The target is the sulfur carrier subunit of molybdopterin synthase from Bacteroidota: MKAEVRVLYFGAAQEATGKSEETIMAADTASLRNQLISRYPALKQIPFRMALNRTLLKGDSGLQKSDTIAIMPPFQGG

The starting binder is a nanobody: QVQLQESGGGLVQAGGSLRLSCAVSGSIFSILVTDWYRQAPGKQRELVASLHSSGLTLYADSVKGRFTITRDNAKNTVYLQMNSLKPEDTAVYYCHAFVRLSPSRSTGYGYWGQGTQVTVSS

Modelled complex:
Amino acid sequence: MKAEVRVLYFGAAQEATGKSEETIMAADTASLRNQLISRYPALKQIPFRMALNRTLLKGDSGLQKSDTIAIMPPFQGG
Amino acid sequence: QVQLQESGGGLVQAGGSLRLSCAVSGSIFSILVTDWYRQAPGKQRELVASLHSSGLTLYADSVKGRFTITRDNAKNTVYLQMNSLKPEDTAVYYCHAFVRLSPSRSTGYGYWGQGTQVTVSS
């Protein structure tokens, strides 16, 4: 079941997409990642992590309406 | 022409505080994201703090609880308050702004400041 989610871009993902945010329909974080890479091939060229509602993802998760996904660079030490 | 000008760097003893400022000037429609990066000698430049136009903030784990990013929209100025400074915070700090240049284009563009040195002595 696809949900309407808000995607926010940080770091190099800003230049890779040309955007600071957008709304995307996706069922889970795995499908969202695939959609983003398909839409913005430059994202394949940079390391990025995803956080769901401010919590760094360690595996795939389902999505709910109004969820917020941050696309961000990996941090040192991590 | 968009320009970013950092200030507020300097030498400070461990445990001390500094506030960095970054003034954004030039012909812009809106600021979408403002960021602080840092680069220590021999290391890669890293994102330290980010303030998204949505209000969401992001901090590197190494600075959480000690650094605070804020913005004064009236002055188009972003600040980095750095408290409880440690020698490992020694780096050149760079301001970065992702901006929309006109109302007729949705694409954002990134601009960098020249950097300001922060040195924390033990």
């Amino acid at each position: 079941m696809k949900a309407e989610v808000r995607v926010l871009y940080f770091g190099a993902a800003q230049e890779a997409t040309g955007k600071s945010e957008e709304t995307i329909m996706a069922a889970d974080t795995a499908s969202l990642r695939n959609q983003l890479i398909s839409r913005y091939p430059a994202l394949k060229q940079i390391p990025f992590r995803m956080a769901l509602n401010r919590t760094l993802l360690k595996g795939d998760s389902g999505l709910q309406k109004s969820d917020t996904i941050a696309i961000m660079p990996p941090f040192q030490g991590g | 022409q968009v320009q970013l000008q950092e200030s507020g760097g300097g030498l400070v003893q461990a445990g001390g505080s500094l506030r960095l400022s970054c003034a954004v000037s030039g012909s812009i429609f809106s600021i979408l994201v403002t960021d602080w990066y840092r680069q220590a000698p021999g290391k890669q430049r890293e994102l330290v703090a980010s303030l998204h136009s949505s209000g969401l903030t992001l901090y590197a784990d190494s600075v959480k609880g000690r650094f605070t990013i804020t913005r004064d929209n009236a002055k188009n100025t972003v600040y980095l308050q750095m408290n409880s400074l440690k020698p490992e915070d020694t780096a050149v700090y760079y301001c970065h702004a992702f901006v929309r240049l006109s109302p007729s284009r949705s694409t954002g563009y990134g601009y960098w400041g020249q950097g300001t040195q922060v040195t924390v002595s033990s």

The site spans a target strand carrying L8 and F10, a helix carrying Q14 and E15, and the stretch from G18 to E21, with R54, M72, P73 and F75 also contributing. The nanobody meets it with all three CDR loops and with framework residues, including L47 and A60 against target F75. Positions are counted sequentially along each chain, not by an antibody numbering scheme.

Every structure and outcome here comes from computation, and no affinity has been measured. Each design mutates the incumbent, the best binder so far, and is compared with it.

We begin with H to M at position 52, in CDR2. The histidine lies against target L8, F10, S20 and E21 and hydrogen bonds to the backbone of S20. The short version for this mutation: likely much worse binding. The mutant cannot be placed reliably on the target. Methionine can cover a hydrophobic surface but cannot replace the ring's hydrogen bond, which may be what fixes this loop in place.

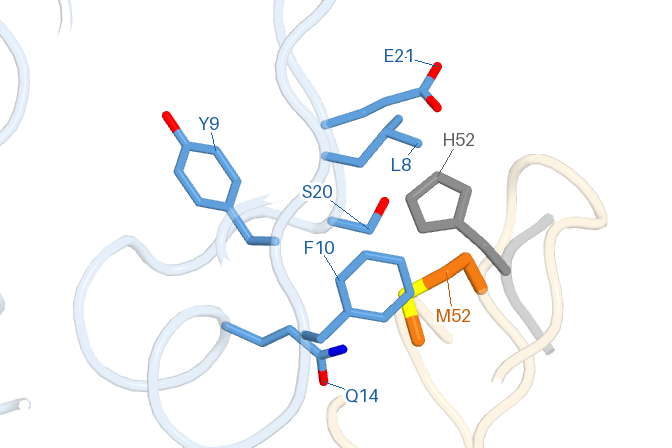
H to M at position 52 near target L8, F10, S20 and E21, with the old side chain gray, the new one orange and target residues blue. The close-ups each come from a single predicted structure, whose polar contacts are dashed; the text goes by what most predictions agree on, which may be fewer bonds.

The next design combines V to L at position 33, S to Y at position 50 and L to V at position 56. Binder V33 touches target Q14, S50 touches F10, and L56 reaches L8, F10 and R54. In the prediction, this set falls far short of the incumbent, and no dependable complex emerges. A tyrosine could crowd F10 and a valine could leave a gap, but the effects cannot be separated.

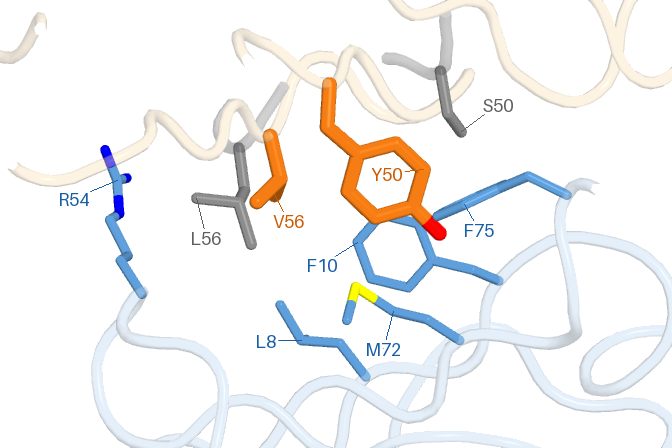
L to V at position 56 and S to Y at position 50, with target L8, F10, R54, M72 and F75.

Now take S to W at position 50 alone, replacing the small side chain beside target F10. Think of it as a large downgrade to predicted binding. The model finds no convincing arrangement of the chains. Pairing aromatic rings helps only where both fit, and the failure of both tryptophan and the tyrosine-containing design suggests little room here.

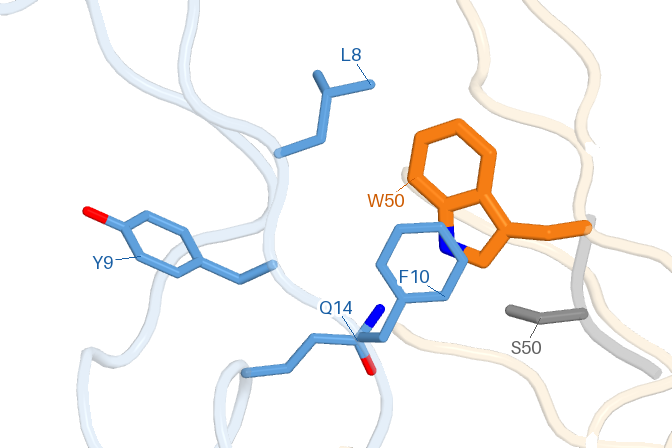
S to W at position 50, with target L8, Y9, F10 and Q14.

With S to E at position 54, we change a CDR2 residue that only grazes target R6, L8 and E21. This mutant should bind the target less avidly than the incumbent, according to the model. The glutamate forms a salt bridge with R6 but also sits near the negative E21, and binder E46 loses contact with target Q76. Repulsion plausibly outweighs the new attraction: a charge has to suit all its neighbors.

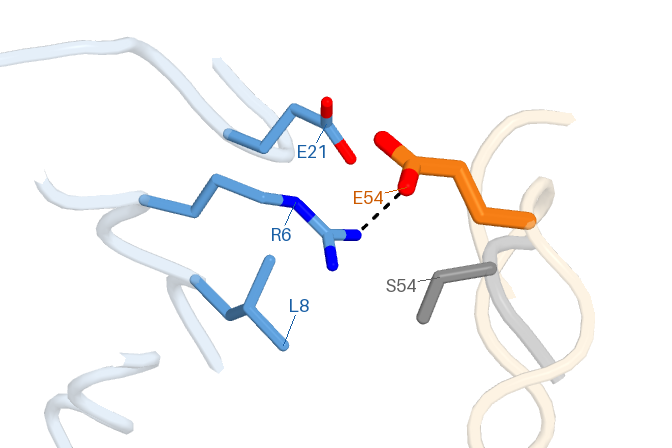
S to E at position 54, with target R6, L8 and E21.

Consider D to I at position 35, where the aspartate makes only glancing contact with target Q14. In short, binding is predicted to be much worse. No trustworthy bound structure results. The small original contact does not explain this, though a branched hydrophobic side chain may fit poorly beside the polar Q14.

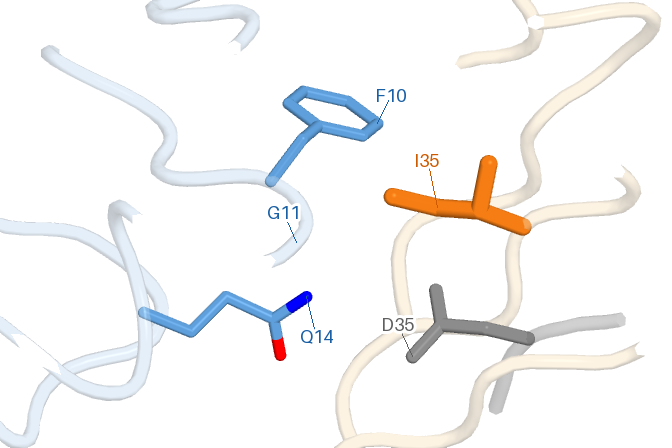
D to I at position 35, with target F10, G11 and Q14.

Another design brings together D to S at position 35, S to N at position 53 and G to S at position 108. Binder D35 and S53 brush target Q14 and E21 respectively, while G108 in CDR3 makes a backbone-to-backbone hydrogen bond with target G18. The set is computed to underperform the incumbent badly, leaving the binding mode unresolved. Glycine permits backbone shapes and close approaches that other residues resist, so its loss is a suspect, although not an isolated one.

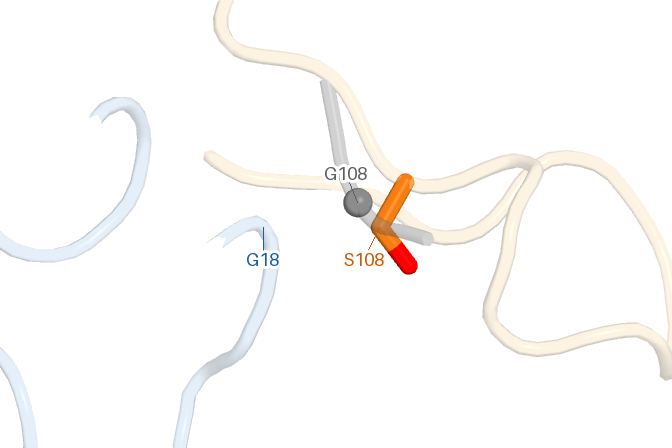
G to S at position 108, with target G18.

Next comes H to Q at position 96, a CDR3 residue at the fringe of target Q14. Think of this as a steep downgrade in modelled binding. The nanobody no longer has a well-defined place on the target. So light a contact offers little explanation; the histidine may instead support the shape of the loop.

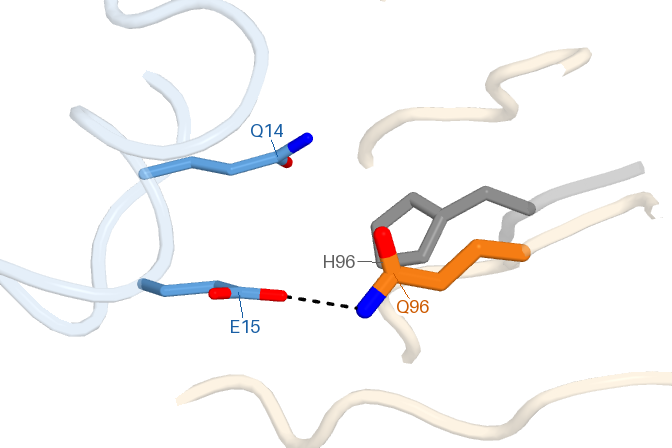
H to Q at position 96, with target Q14 and E15.

The mutation L to I at position 56 rearranges the side chain lying against target L8, F10 and R54. The mutant is expected to bind more avidly than the incumbent, and it takes over that role. Isoleucine keeps only the L8 contact. Elsewhere, binder F98 gains target E15 and binder E46 loses Q76. These contacts do not readily explain the gain, which may reflect a small adjustment in how the whole nanobody sits.

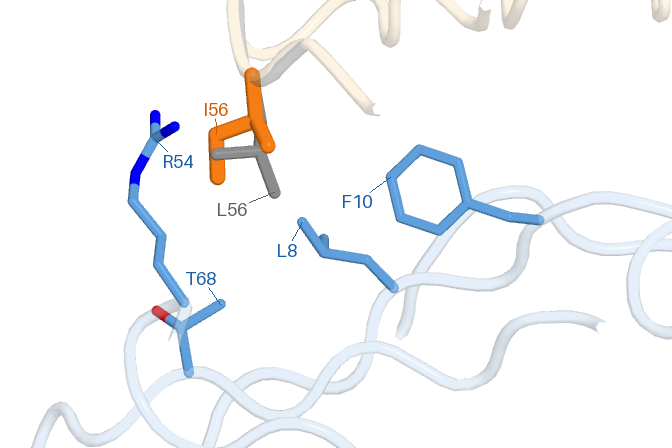
L to I at position 56, with target L8, F10, R54 and T68.

On this background we make I to T at position 56, F to Q at position 98 and S to I at position 106. Binder I56 touches target L8, F98 spreads across Q14, E15 and G18 through S20, and S106 skims G18. The short version: likely far weaker binding, with no credible complex predicted. Making two hydrophobic contact residues polar could be costly, but no single mutation can be blamed.

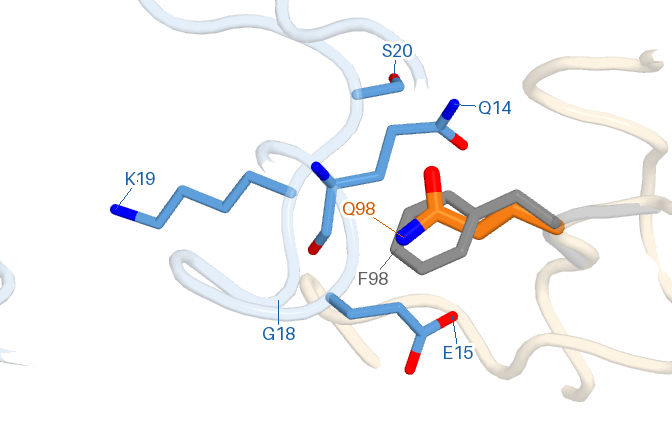
F to Q at position 98, with target Q14, E15, G18, K19 and S20.

Now combine L to N at position 32, D to S at position 35 and I to M at position 56. The old residues rest on target S20, graze Q14 and touch L8, respectively. This set outperforms the incumbent in the prediction, and all three mutations are carried forward.

Binder N32 keeps the S20 contact and adds a hydrogen bond to it, S35 still only grazes Q14, and M56 extends over target L8, F10, R54 and A70. Binder S54 now meets L8, while H52 loses its close packing with S20 and F98 loses E15. A polar partner for serine and a flexible chain for a largely hydrophobic patch both make sense, but the credit is shared. Notice that serine at position 35, present in an earlier failure, is tolerated in this company.

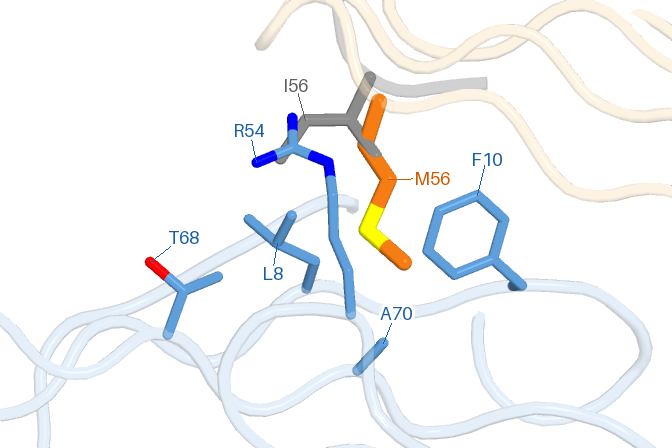
I to M at position 56, with target L8, F10, R54, T68 and A70.

The mutation F to Y at position 98 adds a hydroxyl to the ring that covers target Q14, G18, K19 and S20. Think of it as a major downgrade to predicted binding. Yet tyrosine keeps those contacts and adds hydrogen bonds to the backbone of Q14, G18 and K19, while binder S54 loses target L8. The contacts alone do not account for the drop. A buried hydroxyl must give up its water, and its new bonds may not repay that cost.

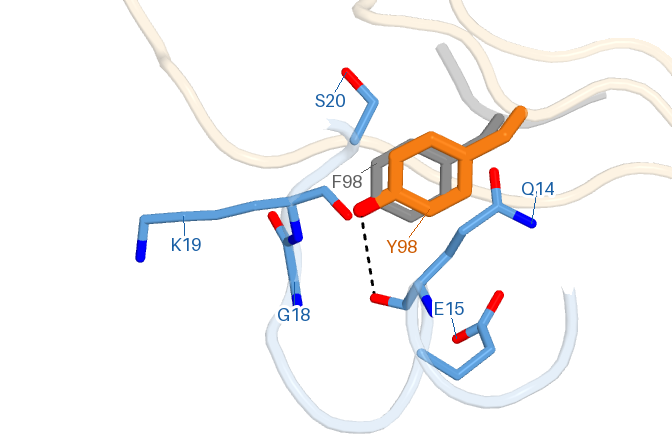
F to Y at position 98, with target Q14, E15, G18, K19 and S20.

Next is M to Y at position 56, where methionine spans target L8, F10, R54 and A70. The computed result is that this mutant should bind more avidly, and it becomes the incumbent. Tyrosine retains those partners and reaches T68 too. Binder H52 gains a hydrogen bond to target E21, although S54 loses L8. A broad ring with a polar tip plausibly suits a hydrophobic patch bordered by arginine and threonine.

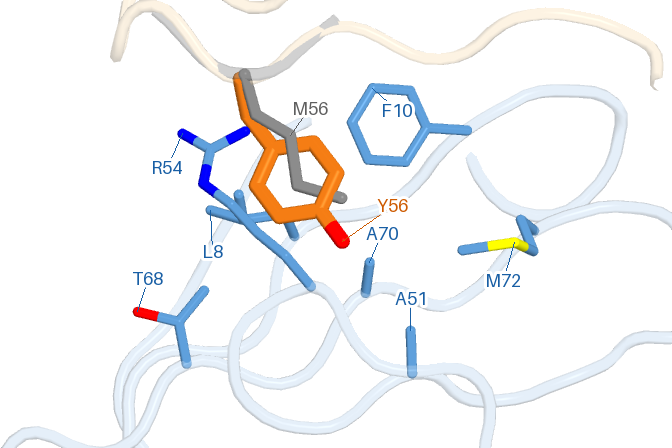
M to Y at position 56, with target L8, F10, R54, T68 and A70.

We then try V to L at position 33, T to W at position 57 and F to L at position 98. In the incumbent, V33 touches target F10 and Q14, T57 just reaches R54, and F98 covers Q14 and G18 through S20. In brief, the prediction is much worse binding.

Binder L33 keeps the valine's partners, W57 finds no consistent partner, and L98 loses G18 and K19. Binder H52 regains packing with target S20, but N32 loses its own, and Y56 loses T68. Reduced coverage at position 98 is one possible cause among the three mutations.

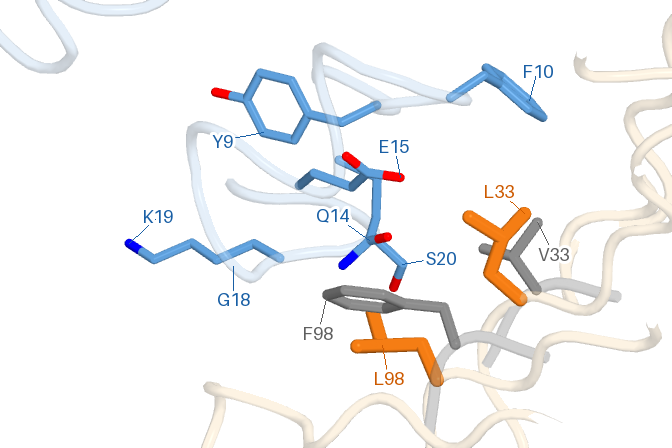
F to L at position 98 and V to L at position 33, with target F10, Q14, G18, K19 and S20.

With R in place of F at position 98, a charged chain replaces the ring over target Q14 and G18 through S20. This design is predicted to trail the incumbent by a wide margin. Arginine reaches the same residues, while binder Y56 loses target T68. Touching the same partners need not mean fitting equally well: arginine is flexible and costly to take out of water, and this patch seems to prefer a plain nonpolar ring.

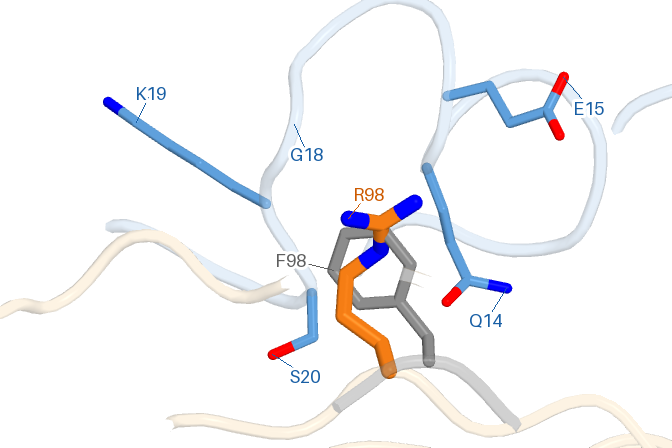
F to R at position 98, with target Q14, E15, G18, K19 and S20.

Consider V to R at position 33, the CDR1 residue tucked against target F10 and Q14. Think of this as a severe downgrade to expected binding. The model cannot settle on a complex. A long, charged side chain probably finds neither the space nor a compensating charge where the compact valine sits.

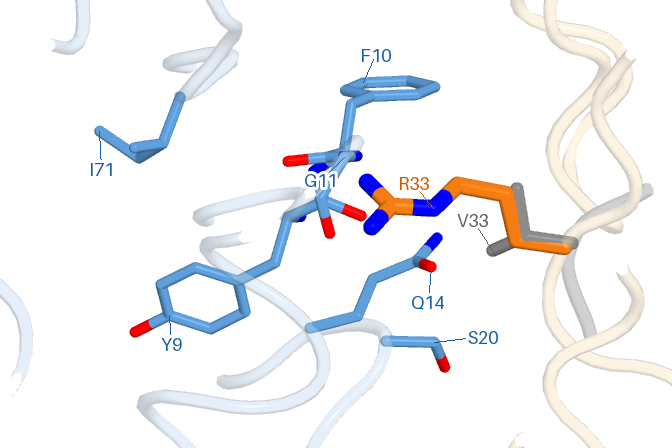
V to R at position 33, with the variant laid onto the earlier design's pose, near target Y9, F10, Q14 and S20.

Another set is H to R at position 52, L to Y at position 58 and G to D at position 110. Binder H52 lies against target L8, F10 and E21 and hydrogen bonds to E21 and the S20 backbone. Binder L58 contacts F10 and M72, and G110 sits lightly beside E15. This mutant is predicted to bind far less avidly than the incumbent, and its placement is unreliable. Larger residues may crowd F10, and aspartate may repel E15, but the design does not distinguish these causes.

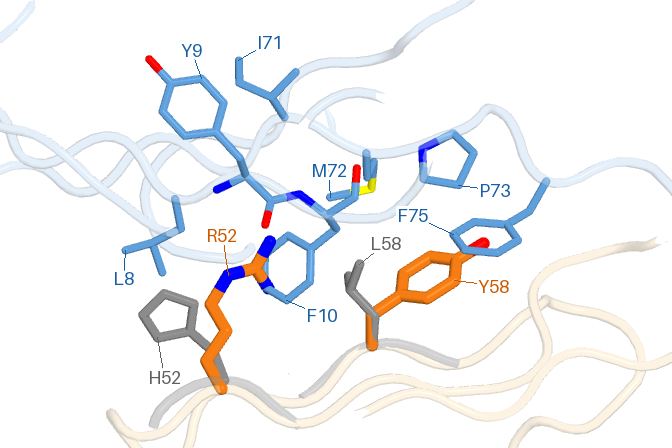
H to R at position 52 and L to Y at position 58, with the variant laid onto the earlier design's pose, near target L8, F10, M72 and F75.

The mutation L to G at position 58 removes the side chain that rests on target F10 and M72. The short version: likely much poorer binding in the model. Glycine keeps only a faint contact with M72. The leucine probably fills a hydrophobic space that is now left empty, and glycine may also loosen the backbone.

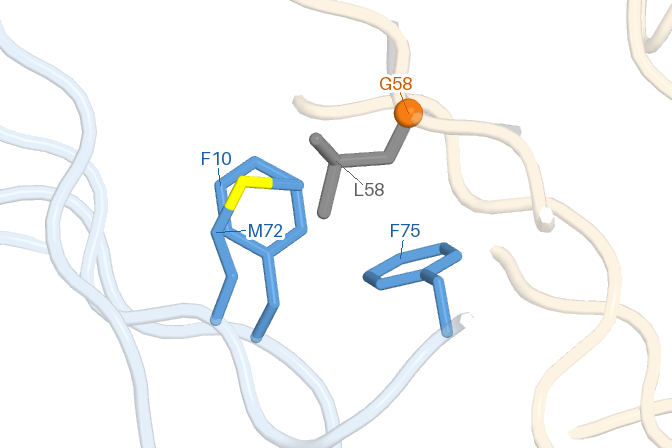
L to G at position 58, with target F10, M72 and F75.

Now take F to K at position 98, G to T at position 108 and G to N at position 110. Binder F98 covers target Q14 and G18 through S20, G108 bonds to the G18 backbone, and G110 grazes E15. The set is computed to fall well below the incumbent. The nanobody adopts a different pose, in which K98 and T108 have no stable partners and N110 meets target Q76. Together, the mutations appear to undo the hold of CDR3 on the G18 loop.

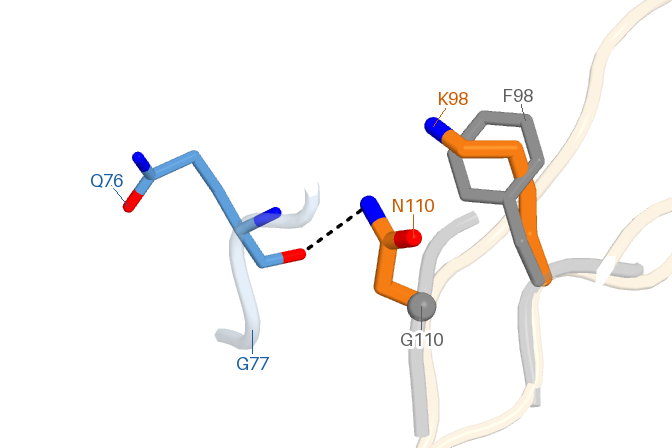
F to K at position 98 and G to N at position 110, with the old binder laid onto the new pose, near target Q76 and G77.

The best design overall carries L to N at position 32, D to S at position 35 and L to Y at position 56. It is predicted to bind far better than the starting nanobody, with a confidently modelled interface.

Its sequence is: QVQLQESGGGLVQAGGSLRLSCAVSGSIFSINVTSWYRQAPGKQRELVASLHSSGYTLYADSVKGRFTITRDNAKNTVYLQMNSLKPEDTAVYYCHAFVRLSPSRSTGYGYWGQGTQVTVSS

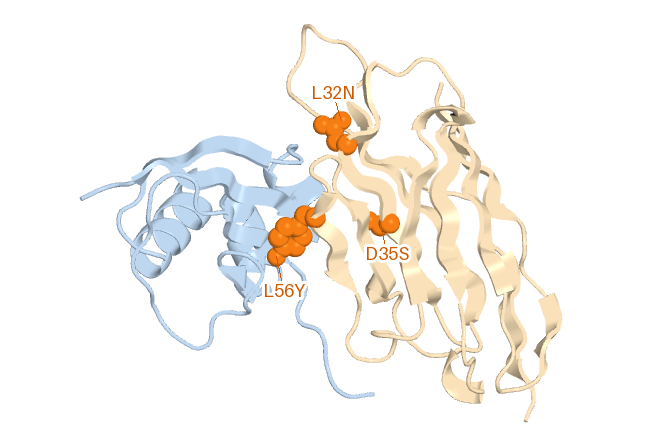
The whole final complex, with the target pale blue, the binder pale orange and side chains that differ from the start as orange spheres.

What does this target want from a binder? The predictions favor a close fit around target F10: compact V33, small S50, hydrophobic L58, and H52, which also hydrogen bonds to the target's S20 backbone and E21. Binder position 56 is the most rewarding place to vary, with tyrosine's broad ring preferred over the patch formed by target L8, F10, R54, T68 and A70. Framework L47 and A60 extend the interface to target F75.

Along target Q14 and G18 through S20, the predictions favor the nonpolar ring of F98, with G108 bonding backbone to backbone and H96 left in place. Polar N32 and small S35 belong to the best design, though neither was tested alone. The changes to avoid, by these predictions, are bulk at position 50, arginine at 33, methionine at 52, isoleucine at 35, loss of the side chain at 58, a hydroxyl or charge at 98, and a negative charge at 54 beside target E21.